Substitutions in a nanobody against a Parcubacteria nucleotidyltransferase domain

The binder covered two helical stretches of the target and the loops beside them, a surface that mixes hydrophobic side chains with polar and charged ones. The target was a polymerase beta nucleotidyltransferase domain-containing protein from the unclassified Parcubacteria group, possibly just one domain of it. All structures and binding outcomes below were computed, and none was measured.

Target sequence: MIKDEYIQQIKKVVEQVLGKKKVKVFLFGSATRQERFHDCGLGLVGKVSKPDVRRLQSIFEESVLPYKVDVVDFNQVSAVFKQNVFKQPIIWIKR

Starting nanobody (VHH): QVQLVQSGGGLVQAGGSLRLSCAASVRTIHFLSMGWYRQAPGKQRELVADIALSGDTNYADSGKGRFTISRDNAKNTVYLQMNRLKPEDTAVYYCHATRLGRGFEEAWGQGTQVTVSS

Predicted structure:
């Protein structure tokens, strides 16, 4: 399960890039439920823009976080993918 | 290590204007927050204004309505336009920026004197 210090770092980045935009953000995938994991999903819903997605991805790629952060625009994923993600625990980053 | 290089400042009469600039030594780094602090003699350093990557701004009450912060993300540069300056705005102004490295890292500019004469 992802450590709180990394959650706070992700929260700060999200706040800085998205600000007051009407975009909700959450962590998903094995990072929210498993002690060991390789990737962390960062899901975006709402008025998501491609420049913001690319900015978030670039910042996380430059960071020294101990795992890969995959930024996912949930407006662009299949209904089945959404359903599978929301059947498992998520951690809200920005409401 | 990333350096923040400031320019602008100086002596101005009350009611005048100054524009402060601050640029990072490297342009490929993503800074999160950028902003300005000031420190008058005998006082603690205080926030003047900051600006997020999103462009969202935050101003201290002392400069609200008179000061405007802006940033150019491509140049990693932050600006402070100071209008209707008062003698109480006299201070050393410091550029400040944060980034995500091993944790949250911050950088400070060298400081620039702003002196507002009555």
């Amino acid at each position: 399960m992802i450590k709180d210090e990394y959650i706070q770092q992700i929260k700060k980045v999200v706040e800085q890039v998205l600000g007051k935009k009407k975009v909700k953000v959450f962590l998903f995938g094995s990072a929210t439920r498993q002690e060991r994991f390789h990737d962390c999903g960062l899901g975006l819903v709402g008025k998501v823009s491609k420049p913001d997605v690319r900015r978030l991805q670039s910042i996380f790629e430059e960071s020294v976080l101990p795992y890969k952060v995959d930024v996912v625009d949930f407006n662009q994923v299949s209904a089945v993918f959404k359903q599978n993600v929301f059947k498992q625990p998520i951690i809200w980053i920005k409401r | 290590q990333v350096q923040l290089v400031q320019s602008g400042g100086g002596l101005v009469q009350a009611g005048g204007s100054l524009r402060l600039s601050c640029a990072a030594s490297v342009r490929t780094i993503h800074f999160l927050s950028m902003g300005w602090y000031r420190q008058a003699p005998g006082k603690q350093r205080e926030l003047v204004a900051d600006i997020a990557l999103s462009g969202d701004t935050n101003y201290a009450d002392s400069g609200k309505g008179r000061f405007t912060i802006s940033r150019d993300n491509a140049k990693n540069t932050v600006y402070l336009q100071m209008n209707r300056l008062k003698p109480e705005d006299t201070a050393v102004y410091y550029c400040h920026a944060t980034r995500l490295g091993r944790g949250f890292e911050e950088a400070w500019g060298q400081g620039t004197q702003v002196t507002v004469s009555s």

Residues are numbered sequentially along each chain, not by an antibody scheme, and belong to the binder unless marked as the target's. Each design was built on and compared with the reference, the best design up to that point, beginning with the starting nanobody.

(1) I29Y and F104L were combined. I29 in CDR1 grazed target E62, and F104 in CDR3 lay against target Q9 and K12. Predicted binding was much stronger, and this design became the reference. Both new residues kept the old contacts, while L100 gained packing against target I59 and F60, and L32 lost target V13. The smaller side chain at 104 may have let CDR3 settle closer, although the two substitutions were not separated.

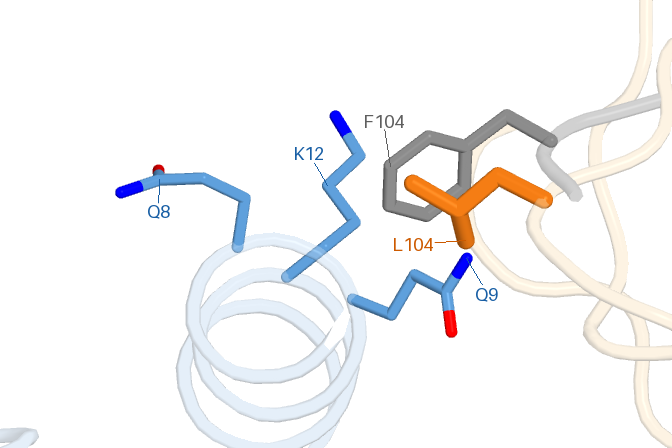
F104L beside target Q8, Q9 and K12, with the old side chain gray, the new one orange and target residues blue. The close-ups each come from a single predicted structure, whose polar contacts are dashed; only those that persist from model to model count as bonds in the text.

(2) L100P and G103S altered CDR3. L100 sat among target V13, I59, F60, S63 and L65, whereas G103 only brushed target Q9. The design ranked far worse, with no reliable pose. Proline probably could not fill the leucine's largely hydrophobic site, and both substitutions would restrict the loop backbone.

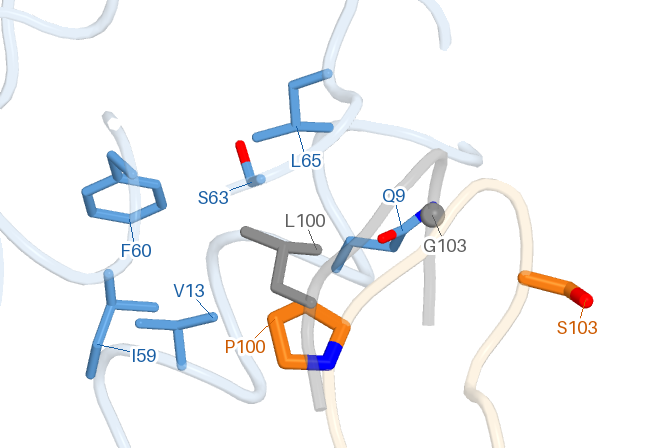
L100P and G103S with target Q9, V13, I59, F60, S63 and L65.

(3) L53I was paired with the reversion L104F. L53 in CDR2 rested on target Q16 and R55 and made a backbone hydrogen bond to that glutamine; L104 lay against target Q9 and K12. Predicted affinity was lower. I53 added target V17 but lost the hydrogen bond, and F104 kept the leucine's partners. L32 regained target V13 and S54 gained a bond to the target Q16 backbone, but L100 lost target I59. Poorer seating of either loop could account for the decline.

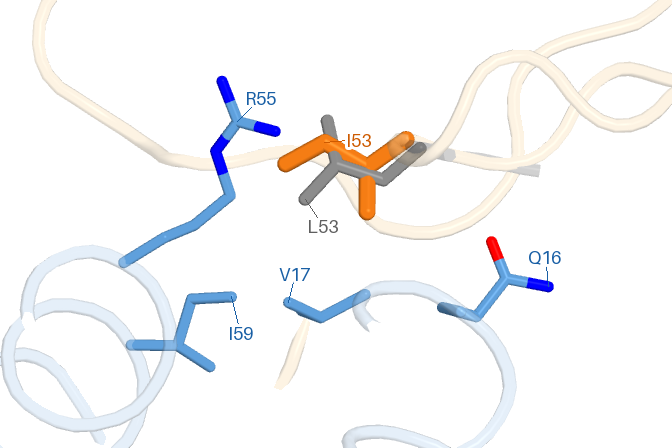
L53I with target Q16, V17, R55 and I59.

(4) T28D and the reversion Y29I replaced CDR1 residues that had only marginal contact with target E62. Predicted binding was essentially unchanged, and the reference was kept. Both positions stayed peripheral, and L32 regained target V13. The tyrosine thus appeared dispensable, pointing to F104L as the likelier source of the gain in design 1, unless D28 compensated here.

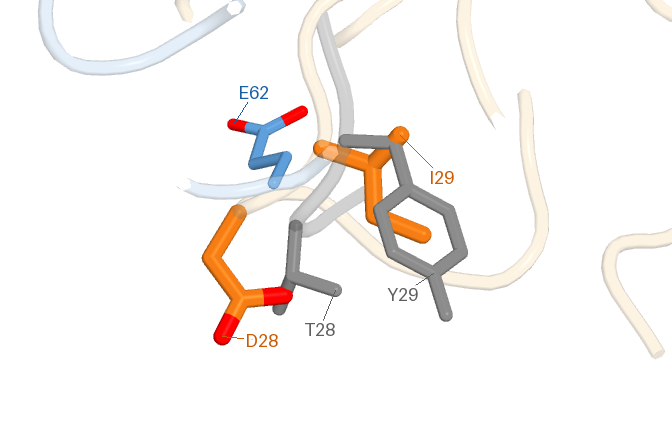
T28D and Y29I near target E62.

(5) Y29W enlarged the residue grazing target E62, and L53S shortened the one resting on target Q16 and R55. The pair was predicted to diminish binding sharply, and no dependable complex emerged. Lost hydrophobic packing at 53 was a plausible cause, though the tryptophan may have contributed.

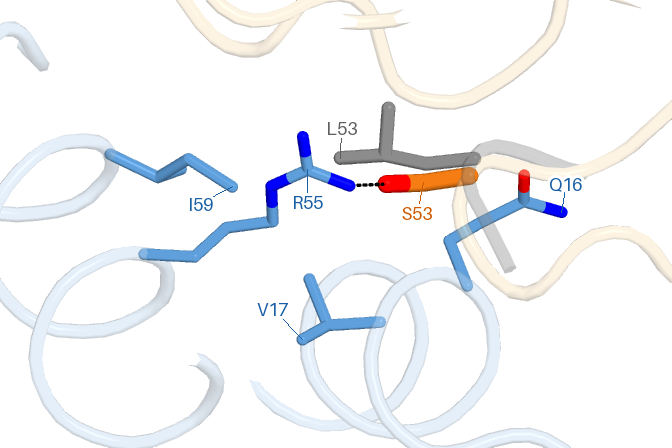
L53S with target Q16, V17, R55 and I59.

(6) L100A trimmed the leucine lodged by target V13, I59 and F60, and G101S replaced a glycine whose backbone bonded to that of target V64. This design was predicted to bind far worse and had no trustworthy pose. Alanine would leave most of the leucine's site empty, a likelier problem than the addition of a small side chain at 101.

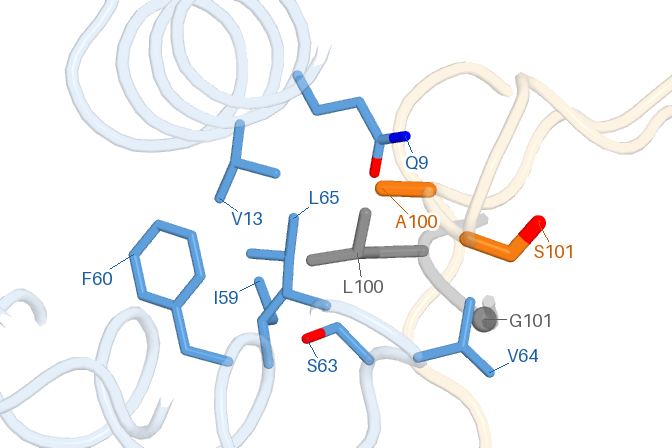
L100A and G101S with target Q9, V13, I59, F60, S63, V64 and L65.

(7) L100W put a bulky ring in place of the same enclosed leucine, and G103T replaced the glycine skirting target Q9. Predicted affinity was much lower, and the binder's placement was uncertain. Tryptophan may have been too large for the site, or the branched threonine may have strained the loop.

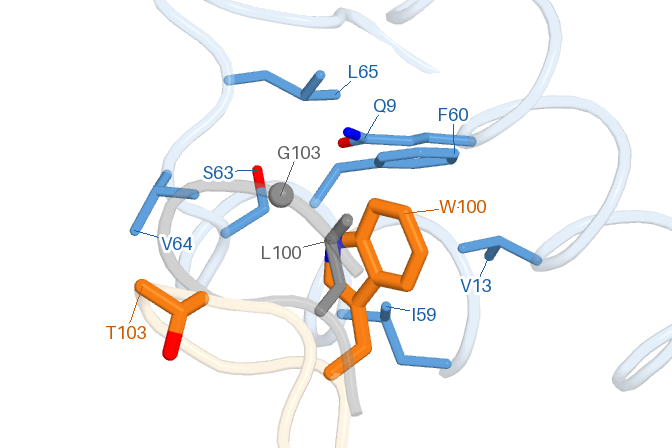
L100W and G103T with target Q9, V13, I59, F60, S63, V64 and L65.

(8) L53E introduced a charge where leucine met target Q16 and R55, while G103N replaced the glycine at the edge of target Q9. The design ranked far worse, without a credible binding mode. Glutamate might have paired with the target's arginine, but any such benefit seemed outweighed by the loss of leucine packing or glycine flexibility.

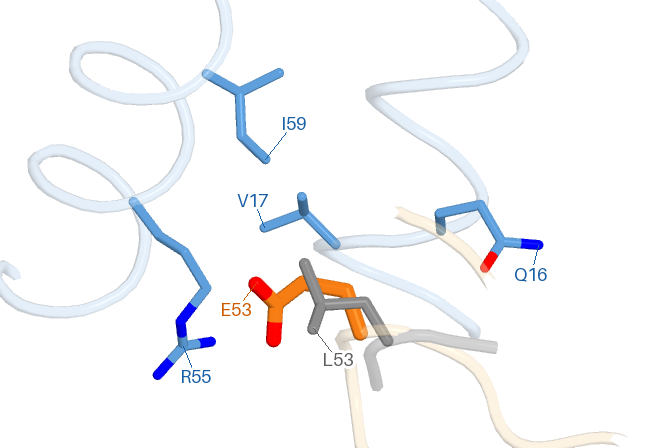
L53E with target Q16, V17, R55 and I59.

(9) S54H and G101Y enlarged residues that made backbone-to-backbone hydrogen bonds, S54 with target Q16 and G101 with target V64. Predicted binding was stronger, and both were carried into a new reference. The bonds survived, H54 packed against target Q16 and G19, Y101 leaned on target V64, and L32 regained target V13. Added side-chain contact over intact backbone pairing probably explained the gain.

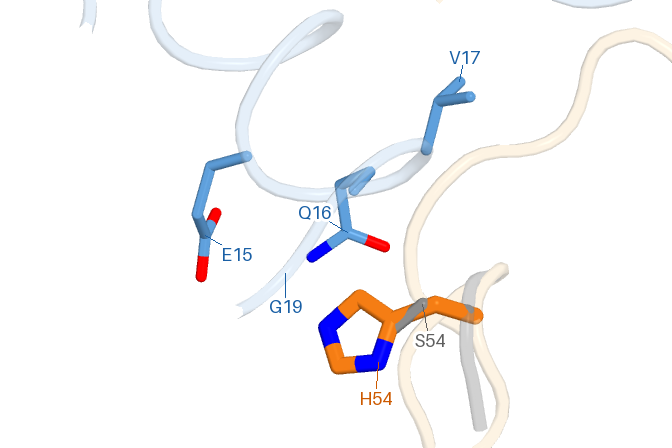
S54H with target E15, Q16, V17 and G19.

(10) S33T and Y101R came next. S33 in CDR1 made a backbone hydrogen bond to target Q16, and Y101 both bonded to and covered target V64. The pair was predicted to boost binding, and this design became the reference. T33 kept the backbone bond and added hydrogen bonds to target K12 and Q16. R101 gave up the packing but paired its backbone with both target V64 and L65, while L32 lost target V13. The richer hydrogen bonding at either position may have been responsible.

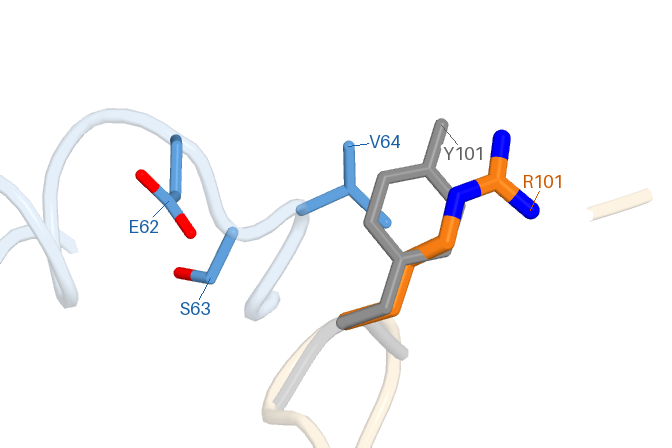
Y101R with target E62, S63 and V64.

(11) Y29F removed the hydroxyl from the tyrosine bordering target E62, and L104T replaced the leucine against target Q9 and K12. Predicted binding was far weaker, with no well-defined complex. Given the slight contact at 29, the likelier cause was that short, polar threonine covered the nonpolar stems of those target side chains poorly.

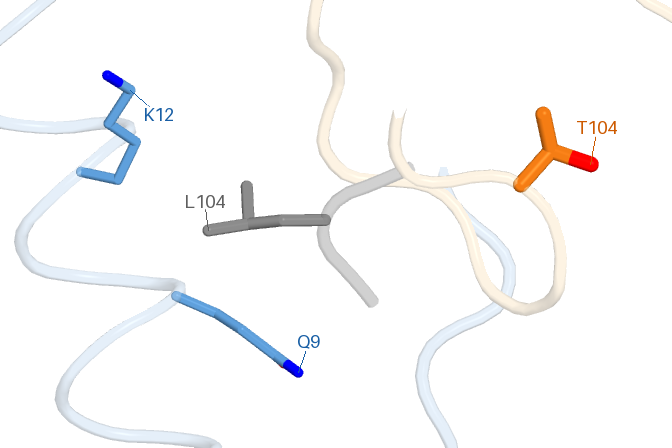
L104T beside target Q9 and K12, overlaid on the reference pose.

(12) H54R was combined with L104F. In the reference, H54 hydrogen-bonded to target E15 as well as contacting target Q16 and G19, and L104 met target Q9 and K12. The design was predicted to bind much worse and could not be placed reliably. Phenylalanine had allowed a pose before, so the long arginine may have fitted the histidine's site badly, despite a charge suited to target E15.

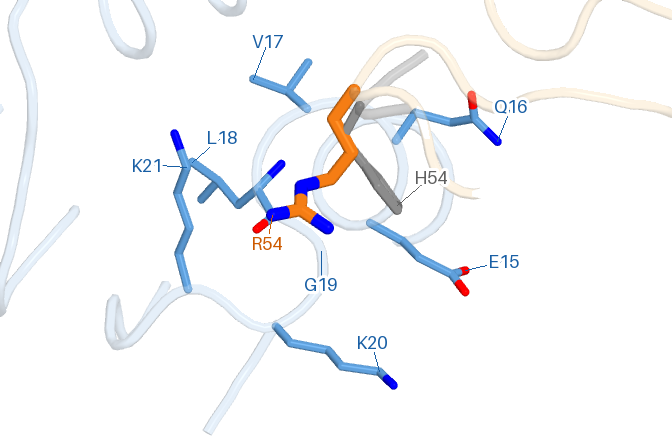
H54R with target E15, Q16, V17, L18, G19, K20 and K21.

(13) Y29K and R101K placed lysines where Y29 grazed target E62 and R101 paired with the backbone of target V64 and L65. Predicted affinity was far lower. K29 just reached target R55. K101 kept the bond to target V64 and added one to the target E62 backbone, but lost target L65. H30 lost its backbone bond to target E62 and gained packing on target S58. Disturbed backbone bonding or repulsion between K29 and target R55 may have contributed, though these modest shifts did not clearly explain so large a drop.

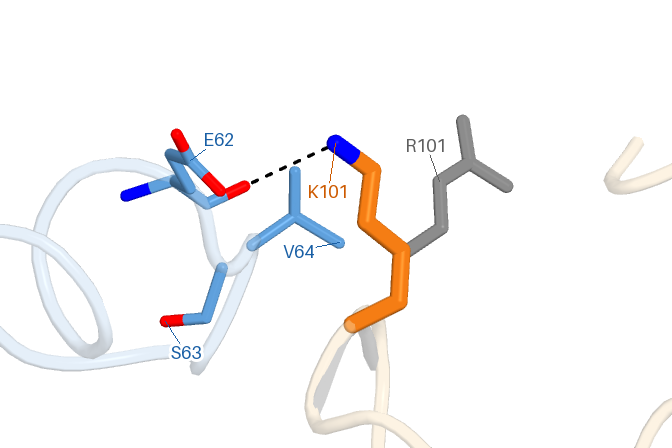
R101K with target E62, S63 and V64.

(14) L32P replaced a CDR1 leucine resting on target Q16, and H54S reverted the histidine that engaged target E15, Q16 and G19. The design ranked far worse and yielded no convincing pose. Serine had served at 54 in earlier references, so distortion of CDR1 by proline was the stronger suspect.

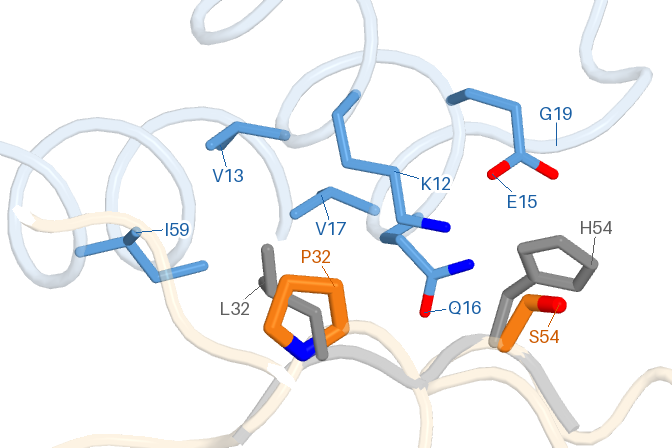
H54S and L32P with target K12, V13, E15, Q16, V17, G19 and I59, overlaid on the reference pose.

(15) L100I reshaped the leucine, which by then touched target Q9 alongside its earlier partners, and R101A truncated the arginine paired with target V64 and L65. These substitutions were predicted to diminish binding greatly, leaving the pose unresolved. Since even glycine had been tolerated at 101, the result suggested that the site at 100 required leucine's shape as well as its hydrophobicity.

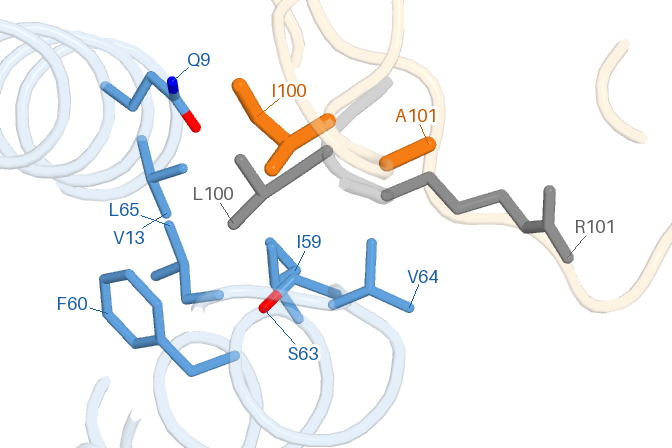
L100I and R101A with target Q9, V13, I59, F60, S63, V64 and L65.

(16) L32N and L53I changed two leucines that lay against target Q16, the latter also against target R55. Predicted binding was much weaker, and no reliable arrangement was found. Isoleucine had retained a pose in design 3, so a polar residue at 32 probably compounded any cost at 53.

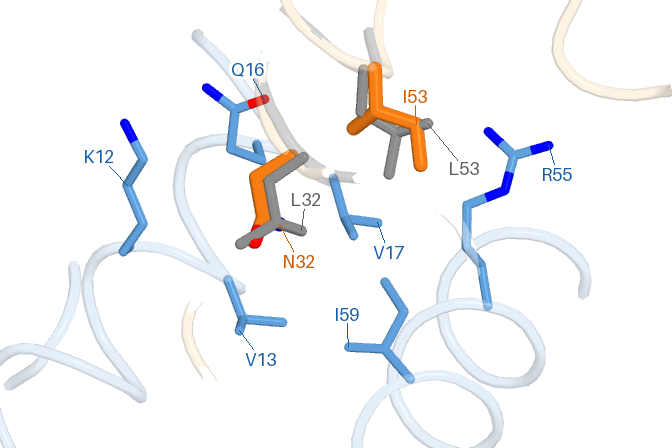
L53I and L32N with target K12, V13, Q16, V17, R55 and I59, overlaid on the reference pose.

(17) Y29W and G103K altered residues at the rim, where Y29 skimmed target E62 and G103 skimmed target Q9 and L65. The design ranked worse. W29 packed against target E62, while K103 only brushed target Q9. The contacts offered no clear explanation, but losing the glycine may have constrained CDR3.

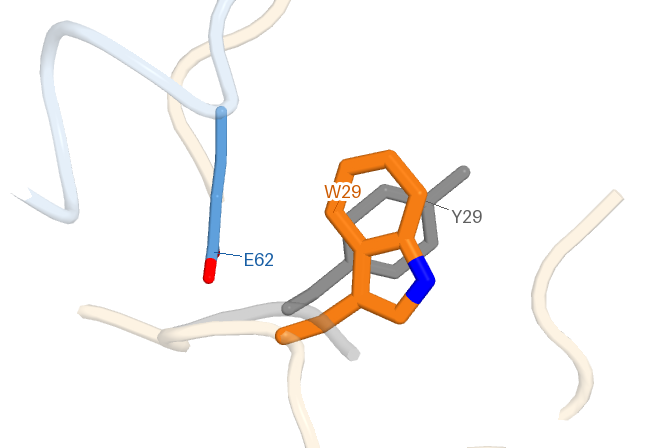
Y29W beside target E62.

Design 10 was the best overall. It carried I29Y, S33T, S54H, G101R and F104L, had a confidently modelled interface, and was predicted to bind far better than the starting nanobody.

Final sequence: QVQLVQSGGGLVQAGGSLRLSCAASVRTYHFLTMGWYRQAPGKQRELVADIALHGDTNYADSGKGRFTISRDNAKNTVYLQMNRLKPEDTAVYYCHATRLRRGLEEAWGQGTQVTVSS

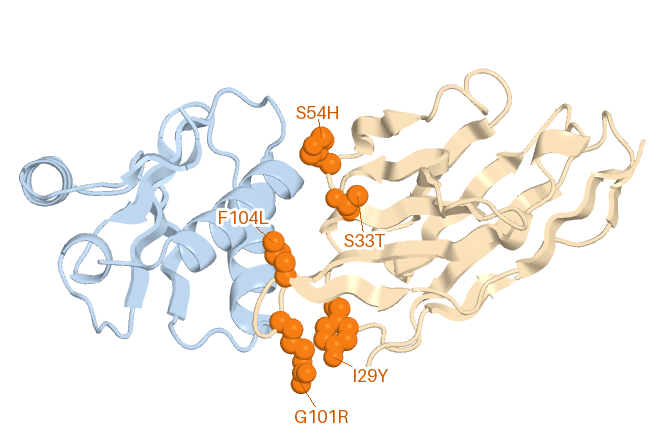
The final complex, with the target pale blue, the binder pale orange and side chains that differ from the start as orange spheres.

The predictions favored leucine at 100, filling the site around target V13, I59, F60 and L65, and leucine at 104 against target Q9 and K12. Around target Q16 they favored leucines at 32 and 53, a small hydrogen-bonding threonine at 33, and histidine at 54 reaching target E15. Arginine was preferred at 101, with its backbone paired to target V64 and L65. H30, on target I59 and E62, and R102, on target V64, completed the interface but were never varied.

Designs ranked worse whenever they replaced L32, L53, L100 or G103, or put phenylalanine or threonine back in place of L104, and also when they carried arginine at 54 or lysines at 29 and 101. Extra bulk at the peripheral position 29 brought no evident benefit. Because every design changed two residues at once, these single-position preferences remain inferences.